# Antibody Fv recognition of a CUB domain-containing protein from *Nippostrongylus brasiliensis*

The target is a CUB domain-containing protein from *Nippostrongylus brasiliensis*; the sequence may be one domain of it.

Target sequence: MQSLAVRVGYGNSMRDDFDLCHYWIKAQPGKKVQVTIRQISYGYGIDGCVFGGVELKPAKNATTPGYRFCNHNDKEKVITSEGELMPVTVFGRASVMQTILMYKAI

Starting Fv, with each chain numbered sequentially: VH: EVKLVESGGGLVKPGGSLKLSCAASGFTLSSYYMSWVRQTADKRLEWVASILNGGYTYYSGSVKGRFTISRDIARNILYLQMSSLRSEDTAMYYCAREEYRYFALDHWGQGTLVTVSS VL: DVVVTQTPLSLPVSLGDQASISCRSSEVMRDADGNALIEWYLQKPGQSPKLLIYKASNRYPGVPDRFSGSGSGTDFTLKISRVEAEDLGVYYCFDANLESPKFGGGTKLEIK

The two are predicted to dock like this:
Amino acid sequence: MQSLAVRVGYGNSMRDDFDLCHYWIKAQPGKKVQVTIRQISYGYGIDGCVFGGVELKPAKNATTPGYRFCNHNDKEKVITSEGELMPVTVFGRASVMQTILMYKAI
Amino acid sequence: EVKLVESGGGLVKPGGSLKLSCAASGFTLSSYYMSWVRQTADKRLEWVASILNGGYTYYSGSVKGRFTISRDIARNILYLQMSSLRSEDTAMYYCAREEYRYFALDHWGQGTLVTVSS
Amino acid sequence: DVVVTQTPLSLPVSLGDQASISCRSSEVMRDADGNALIEWYLQKPGQSPKLLIYKASNRYPGVPDRFSGSGSGTDFTLKISRVEAEDLGVYYCFDANLESPKFGGGTKLEIK
């Protein structure tokens, strides 16, 4: 079990462009990636995550839409990849958002 | 020049209440994460509470439900409201700033002493 | 709860010696670049703590290069290559866990 702590966003100003963090969680061959959302900062839970959030893309097909999470009530949700790779994008364009993901190979 | 000045400490009886203040200058509180850290007489340090720049708050288990961290953004003041005080809350209370890119407490005040005693 | 164990509790040295302080944490968080959220602080007598090392191995601006941090997994070390008089005081390891931050018990660096 490993943890990923990510902070994205801006101080007191909102911008039109997103501050982004891209990370690829990769398991050993033959294993899958299980990600648990430990924390998402309060204040970004708006429809469509228009101010920021976390996107997880568990599907092998890159054209398949990912899951987006931006509410502090999304904590403890678990997403498992179909293959060895879980692409993660954390994004924000308002106040700095803090996200904690826990992950392991299964 | 970043400065943090704590005030409001003093002697209080068990079960009492006290409100600490931390006046910040040289930066805007709402652009940083802020914490209270306390130091007991044996020199042990204990994190007490944090408030993130978006307003989300965290508390140590030892103070949760009894202490409230808050801030006045317009006056640039951080607060710690302490209630139901116990003798084990006796400590020097520091406010500290966290630079979010470092995940670290890069500036500390001089502290204010709280003594909880009969 | 996170448990942070720091050794030794007291470290007597002569000026010019190398000093080494150990820290073990039961849970270590990492940032997106893989850096452990482990920090070192120095509290000199009569002062508040000051940041020395962040993310396990990065010196805070203005910290002399005789201070170095290292570690992996759950085990971390602060080294001082040549102790000077201004280095005396209490060193604290800090697990900057974003839910349950914890300080180690401290290591007093003092003259033999």

Every structure and every binding effect described here comes from computation, and none has been measured.

## CDR-H2, CDR-L3 and CDR-H3 around target R7 and Q98

The first round joins VH L52F + VL L98M. In the starting design, which serves as the baseline, VH L52 in CDR-H2 packs against target Q98, while VL L98 in CDR-L3 lies against target A5, Q98 and I100. The pair underperforms the baseline in silico, so both leucines stay. Neither new side chain is placed with confidence, which leaves the cause open, and the result cannot be divided between the two mutations.

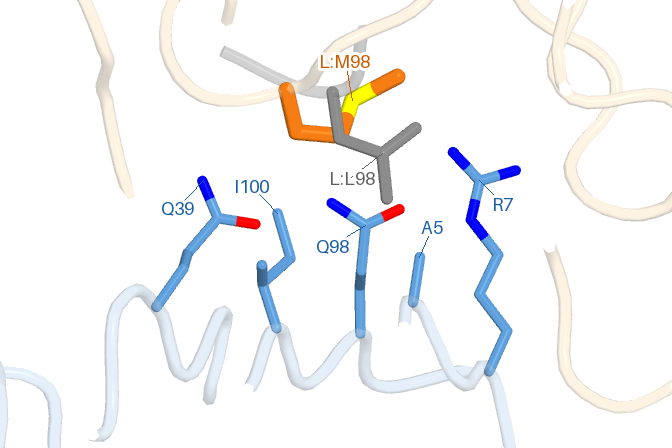
VL L98M with target A5, R7, Q39, Q98 and I100; the old side chain is gray, the new one orange and the target's residues blue. Dashes in these pictures mark polar contacts in a single prediction; the description keeps to bonds found in a majority of the models.

Next comes VH F103I, in CDR-H3. The phenylalanine rests its aromatic ring against target R7. Isoleucine underperforms by a large margin in silico, and the baseline keeps F103. The model gives no reliable position for I103. A likely reason is the loss of the flat aromatic surface beside the arginine, which a branched aliphatic chain does not replace.

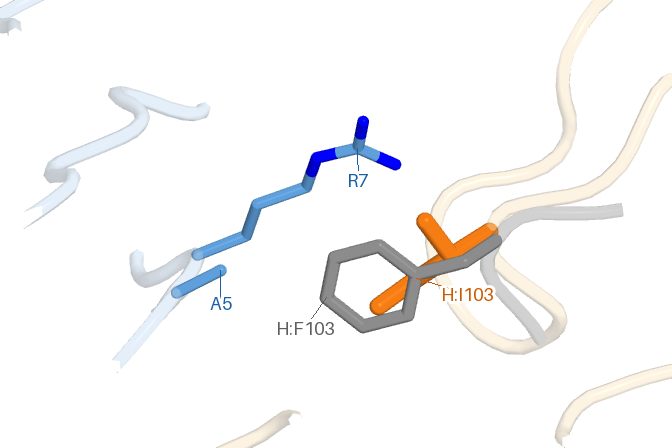
VH F103I with target A5 and R7.

VH E99M changes another CDR-H3 residue, one that makes only marginal contact with target R7. In silico the mutation performs on a par with the baseline, which is left unchanged. M99 has the same slight contact with R7. Elsewhere, VH Y33 now packs on target V96, and VH R101 forms a salt bridge with target D19. The negative charge at position 99 therefore seems to matter little, perhaps because its contact is so small.

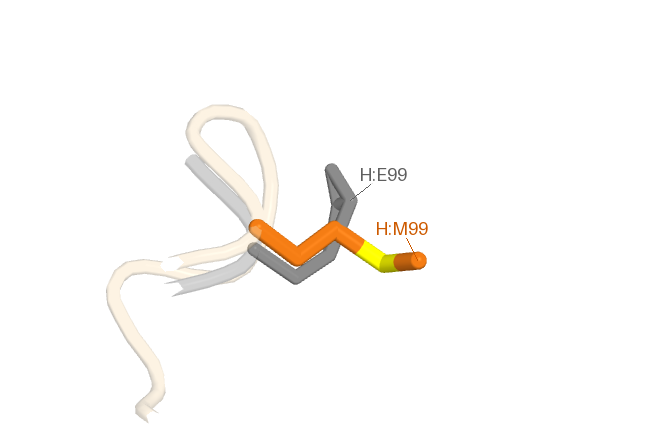
VH E99M, where no target residue is close enough to be drawn.

## CDR-H2 and CDR-L1 beside the target strands

This round combines VH N53D + VL R30F. VH N53, in CDR-H2, lightly touches target Y10, G11 and V96. VL R30, in CDR-L1, is held to target A5 by a hydrogen bond between the two backbones. Together the mutations neither outperform nor underperform the baseline in silico, and neither is carried forward. D53 gains a side-chain hydrogen bond to the backbone of target V96 and packs on that residue, while F30 keeps the backbone link to A5. VH Y33 also packs on V96. These added contacts bring no predicted gain, and the pairing could hide opposing effects.

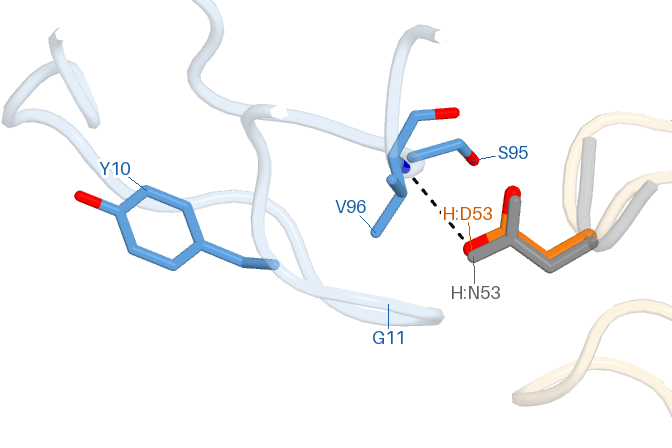
VH N53D with target Y10, G11, S95 and V96.

VL D31I + VL L98F links CDR-L1 with CDR-L3. D31 makes slight contact with target L4 and A5; L98 has the broader packing on A5, Q98 and I100 described above. The double mutant underperforms in silico, and the baseline retains D31 and L98. Neither replacement has a dependable modelled position, so the contacts do not show which change is responsible.

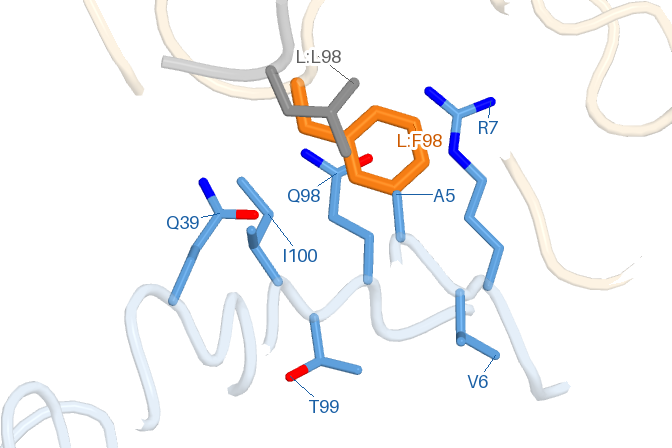
VL L98F with target A5, V6, R7, Q39, Q98, T99 and I100.

In VL L37Y, a leucine near the end of CDR-L1 becomes a larger, more polar tyrosine. L37 only grazes target A5. The mutation underperforms the baseline in silico, so L37 remains. Y37 is not confidently placed. Its extra bulk may be hard to accommodate, though the contacts cannot confirm this.

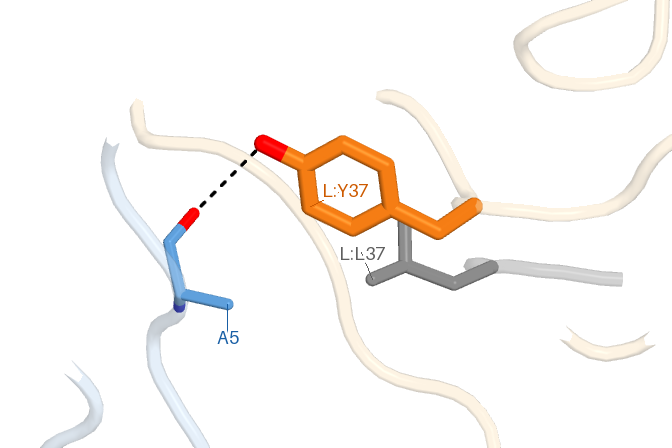
VL L37Y with target A5.

VL R30H returns to position 30, where the baseline arginine contributes its backbone hydrogen bond to target A5. Histidine makes no clear difference in silico, and R30 stays in the baseline. H30 preserves the bond to A5, and VH S31 additionally packs on target N12. The backbone link does not depend on arginine's side chain, which may explain why the exchange is tolerated.

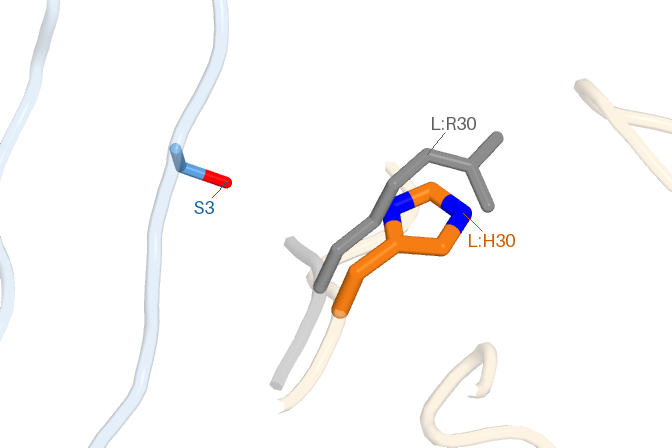
VL R30H with target S3.

## CDR-L3 and the centre of CDR-H3

VL L98S tests position 98 alone, replacing a greasy side chain that packs on target A5, Q98 and I100 with a small polar one. The predicted performance is level with the baseline, which keeps leucine. S98 only skims Q98 and I100, and VL E99 no longer packs on I100. In exchange, VH F103 and VL M29 both pack on A5, and the backbone of VL R30 bonds to that of target S3. These neighbouring contacts may offset the lost leucine packing.

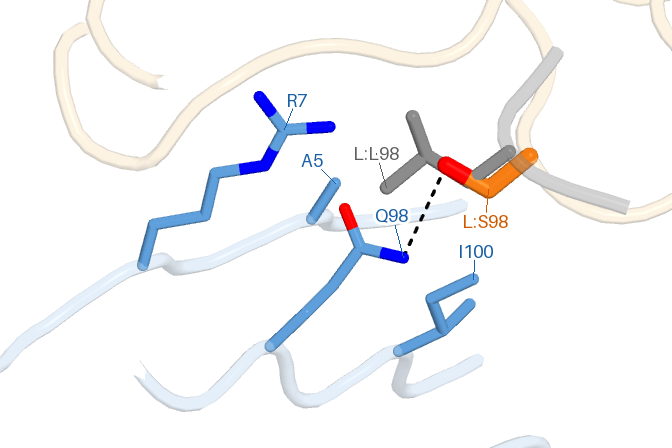
VL L98S with target A5, R7, Q98 and I100.

With VH F103Y, the ring against target R7 is kept but gains a hydroxyl. The mutation underperforms in silico, and F103 is retained. The new side chain lacks a confident position. Tyrosine is still aromatic, so the added polar group may be what this site disfavors.

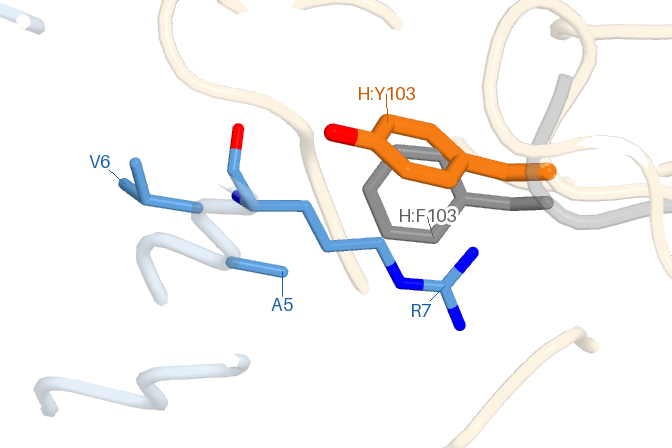
VH F103Y with target A5, V6 and R7, the variant laid onto the earlier design's pose.

VH E98N + VH Y100F alters two CDR-H3 residues together. E98 forms a salt bridge with target R7. Y100 packs on R7 and V96, and its backbone hydrogen-bonds to R7. The pair underperforms by a large margin in silico, so the baseline keeps both originals. Neither replacement is confidently placed. Asparagine cannot supply glutamate's negative charge to R7, a plausible contributor, but the separate effect of Y100F is unknown.

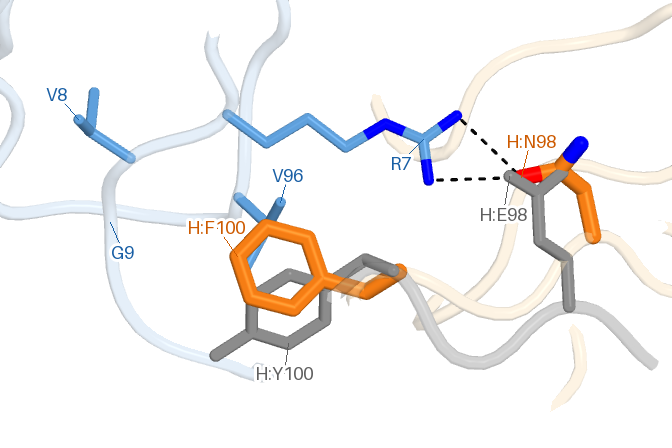
VH Y100F and VH E98N with target R7, V8, G9 and V96.

## CDR-L1 on the target strand, and CDR-H1

VL R30I puts a hydrophobic side chain where arginine has so far offered only its backbone bond to target A5. This mutation outperforms the baseline in silico, and I30 is carried forward. I30 packs on target Q2 and L4 and makes backbone hydrogen bonds with both S3 and A5. VH F103 also packs on A5, and the backbone of VL V28 bonds to Q2. Isoleucine's nonpolar surface probably suits L4 better than a charged arginine does.

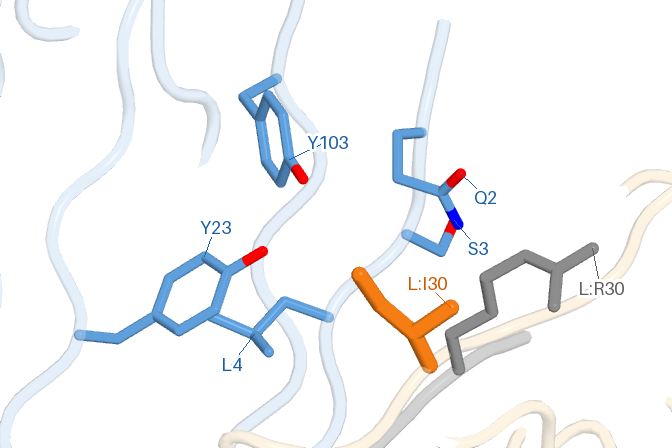
VL R30I with target Q2, S3, L4, Y23 and Y103.

On this updated baseline, VH Y33F + VL A32P changes CDR-H1 and CDR-L1. VH Y33 packs on target R7 and V96; VL A32 has slight contact with target L4, A5, V6, C21 and Y23. The combination outperforms the baseline in silico, and both mutations are carried forward. F33 keeps the packing on R7 and V96, while P32 packs firmly on L4, V6 and C21. VH S31 now hydrogen-bonds to the backbone of target G11, and VH N53 does the same with Y10 while packing on S95. Two contacts disappear: VH F103 with A5, and the VL V28 backbone bond to Q2. Proline's larger nonpolar surface may help, but this round does not separate it from Y33F.

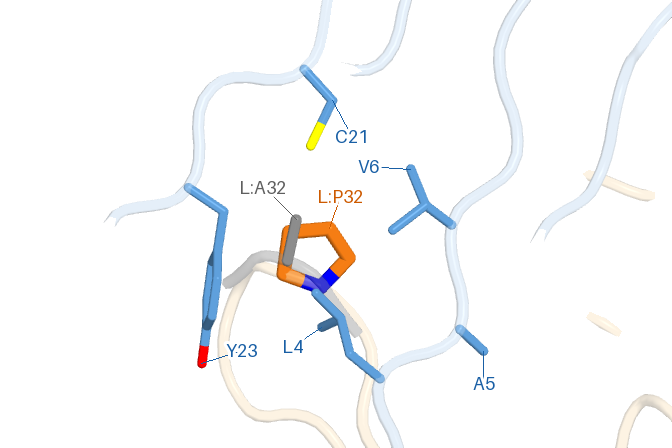
VL A32P with target L4, A5, V6, C21 and Y23.

## CDR-H3 away from the surface, and CDR-H1 at its edge

VH Y102L concerns a CDR-H3 residue with no steady target contact. It outperforms the baseline in silico, and L102 joins the carried-forward mutations. Leucine makes no steady contact either, so the interface does not explain the gain. An effect within the antibody is possible but not shown.

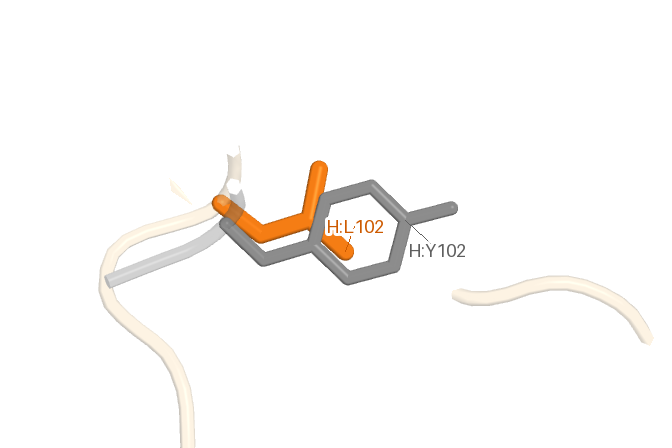
VH Y102L, where no target residue is close enough to be drawn.

VH F33Y restores the hydroxyl to the CDR-H1 ring that packs on target R7 and V96. Taken alone against the current baseline, it underperforms in silico, and F33 stays. Y33 keeps the same packing, but VH Y100 loses its packing on R7 and its side-chain hydrogen bond to the backbone of G11. The extra hydroxyl earns no contact of its own and may disturb this neighbouring arrangement.

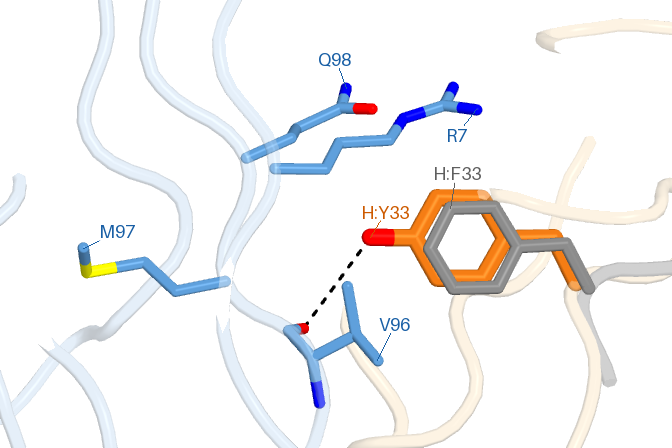
VH F33Y with target R7, V96, M97 and Q98.

VH S31A removes a side-chain hydroxyl from CDR-H1. S31 packs on target G11 and hydrogen-bonds to its backbone. The predicted result is indistinguishable from the baseline, which keeps serine. A31 still packs on G11 but cannot form the side-chain hydrogen bond. That bond therefore appears to add little, perhaps because packing persists without it.

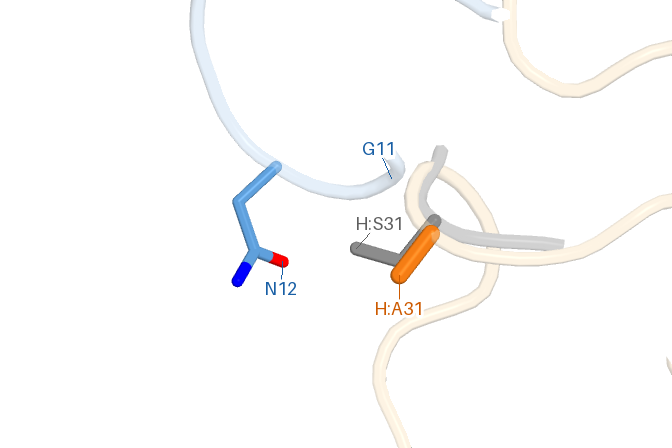
VH S31A with target G11 and N12.

## CDR-H2 and the CDR-L1 contact patch

VH G54A + VL P32S pairs a small CDR-H2 change with a polar replacement in CDR-L1. G54 just reaches target S95, whereas P32 packs on target L4, V6 and C21. The pair underperforms in silico, and the baseline keeps G54 and P32. A54 touches S95 as lightly as glycine did, while S32 has only slight contacts with L4, A5, C21, H22 and Y23. VH S30 gains a hydrogen bond to N12 and the VL V28 backbone one to Q2, but VH Y56 loses S41 and VH Y100 loses its packing on R7 and its bond to G11. Reduced nonpolar packing at position 32 is a reasonable suspect, though G54A may also contribute.

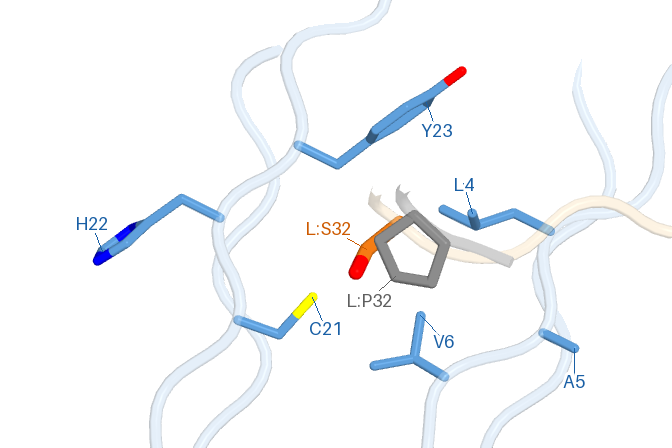
VL P32S with target L4, A5, V6, C21, H22 and Y23.

VH Y56Q replaces a CDR-H2 aromatic ring that packs on target S41 and Y42. It performs about as well as the baseline in silico, and Y56 is retained. Q56 keeps its packing on S41 but loses Y42. The ring's contact with Y42 thus seems dispensable in the model.

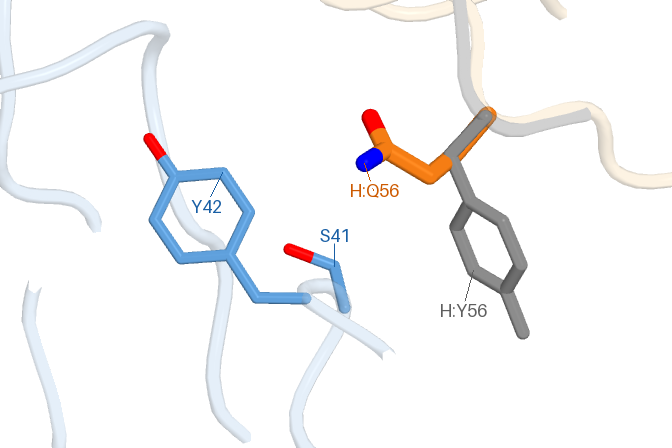
VH Y56Q with target S41 and Y42.

VH L52Y + VL I30Q introduces polarity at two packing positions. VH L52 rests on target Q98; VL I30 packs on target Q2 and L4 and shares backbone hydrogen bonds with S3 and A5. The double mutant underperforms in silico, and L52 and I30 stay in the baseline. Y52 still packs on Q98 and adds a hydrogen bond to it. Q30 keeps both backbone bonds but loses the packing on Q2 and L4. VH Y56 also loses S41, and VH Y100 its side-chain bond to G11. The lost nonpolar packing at position 30 may weigh against the pair, but the two effects are not isolated.

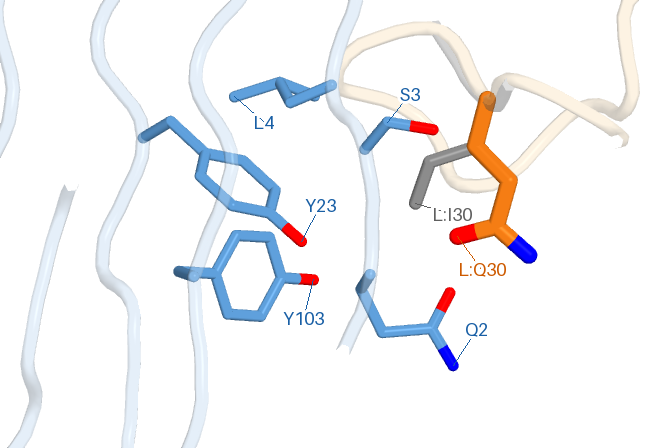
VL I30Q with target Q2, S3, L4, Y23 and Y103.

## The best design and what this target wants

The overall best design carries VL R30I, VH Y33F, VL A32P and VH Y102L. It outperforms the starting Fv by a large margin in silico.

Best design: VH: EVKLVESGGGLVKPGGSLKLSCAASGFTLSSYFMSWVRQTADKRLEWVASILNGGYTYYSGSVKGRFTISRDIARNILYLQMSSLRSEDTAMYYCAREEYRLFALDHWGQGTLVTVSS VL: DVVVTQTPLSLPVSLGDQASISCRSSEVMIDPDGNALIEWYLQKPGQSPKLLIYKASNRYPGVPDRFSGSGSGTDFTLKISRVEAEDLGVYYCFDANLESPKFGGGTKLEIK

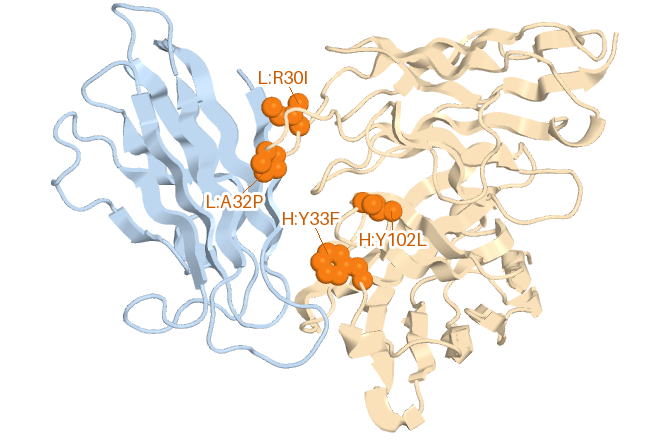
The whole final complex, with the target pale blue, the binder pale orange and the side chains that differ from the start shown as orange spheres.

The predictions favor a binder that surrounds target R7 with aromatic rings and a negative charge. At VH 103, phenylalanine is preferred to both isoleucine and tyrosine. At VH 33, phenylalanine is preferred to tyrosine in the improved design. VH E98 supplies a salt bridge to R7 and VH Y100 adds packing and hydrogen bonds; changing them together is strongly disfavored, although their individual importance is unresolved.

Along the target strand, VL 30 favors isoleucine over arginine. Histidine brings no gain over arginine, nor does phenylalanine in its paired test. Backbone bonding survives every change at this position, so the side chain's nonpolar fit is the likelier source of isoleucine's advantage. Proline at VL 32 offers packing on L4, V6 and C21, and the predictions support keeping it, with the caution that both tests there include another mutation.

Leucine at VH 52 is a sensible choice beside Q98, but its aromatic replacements were tested only in pairs. VL L98 packs well, yet serine matches it, so a large hydrophobic side chain is not a firm requirement there. VL E99 forms a salt bridge with target R38, a contact that no mutation tests directly.

Other positions look more permissive: VH S31 tolerates alanine, VH Y56 tolerates glutamine, and VH E99 tolerates methionine. Leucine at VH 102 is favored without a contact-based explanation. The main things to avoid are a hydroxyl on the rings at VH 33 and 103, loss of the ring at VH 103, and tyrosine at VL 37. A new hydrogen bond alone is a weak reason to accept a mutation: in the paired tests of VH N53D and VH L52Y, each gains one without a predicted improvement.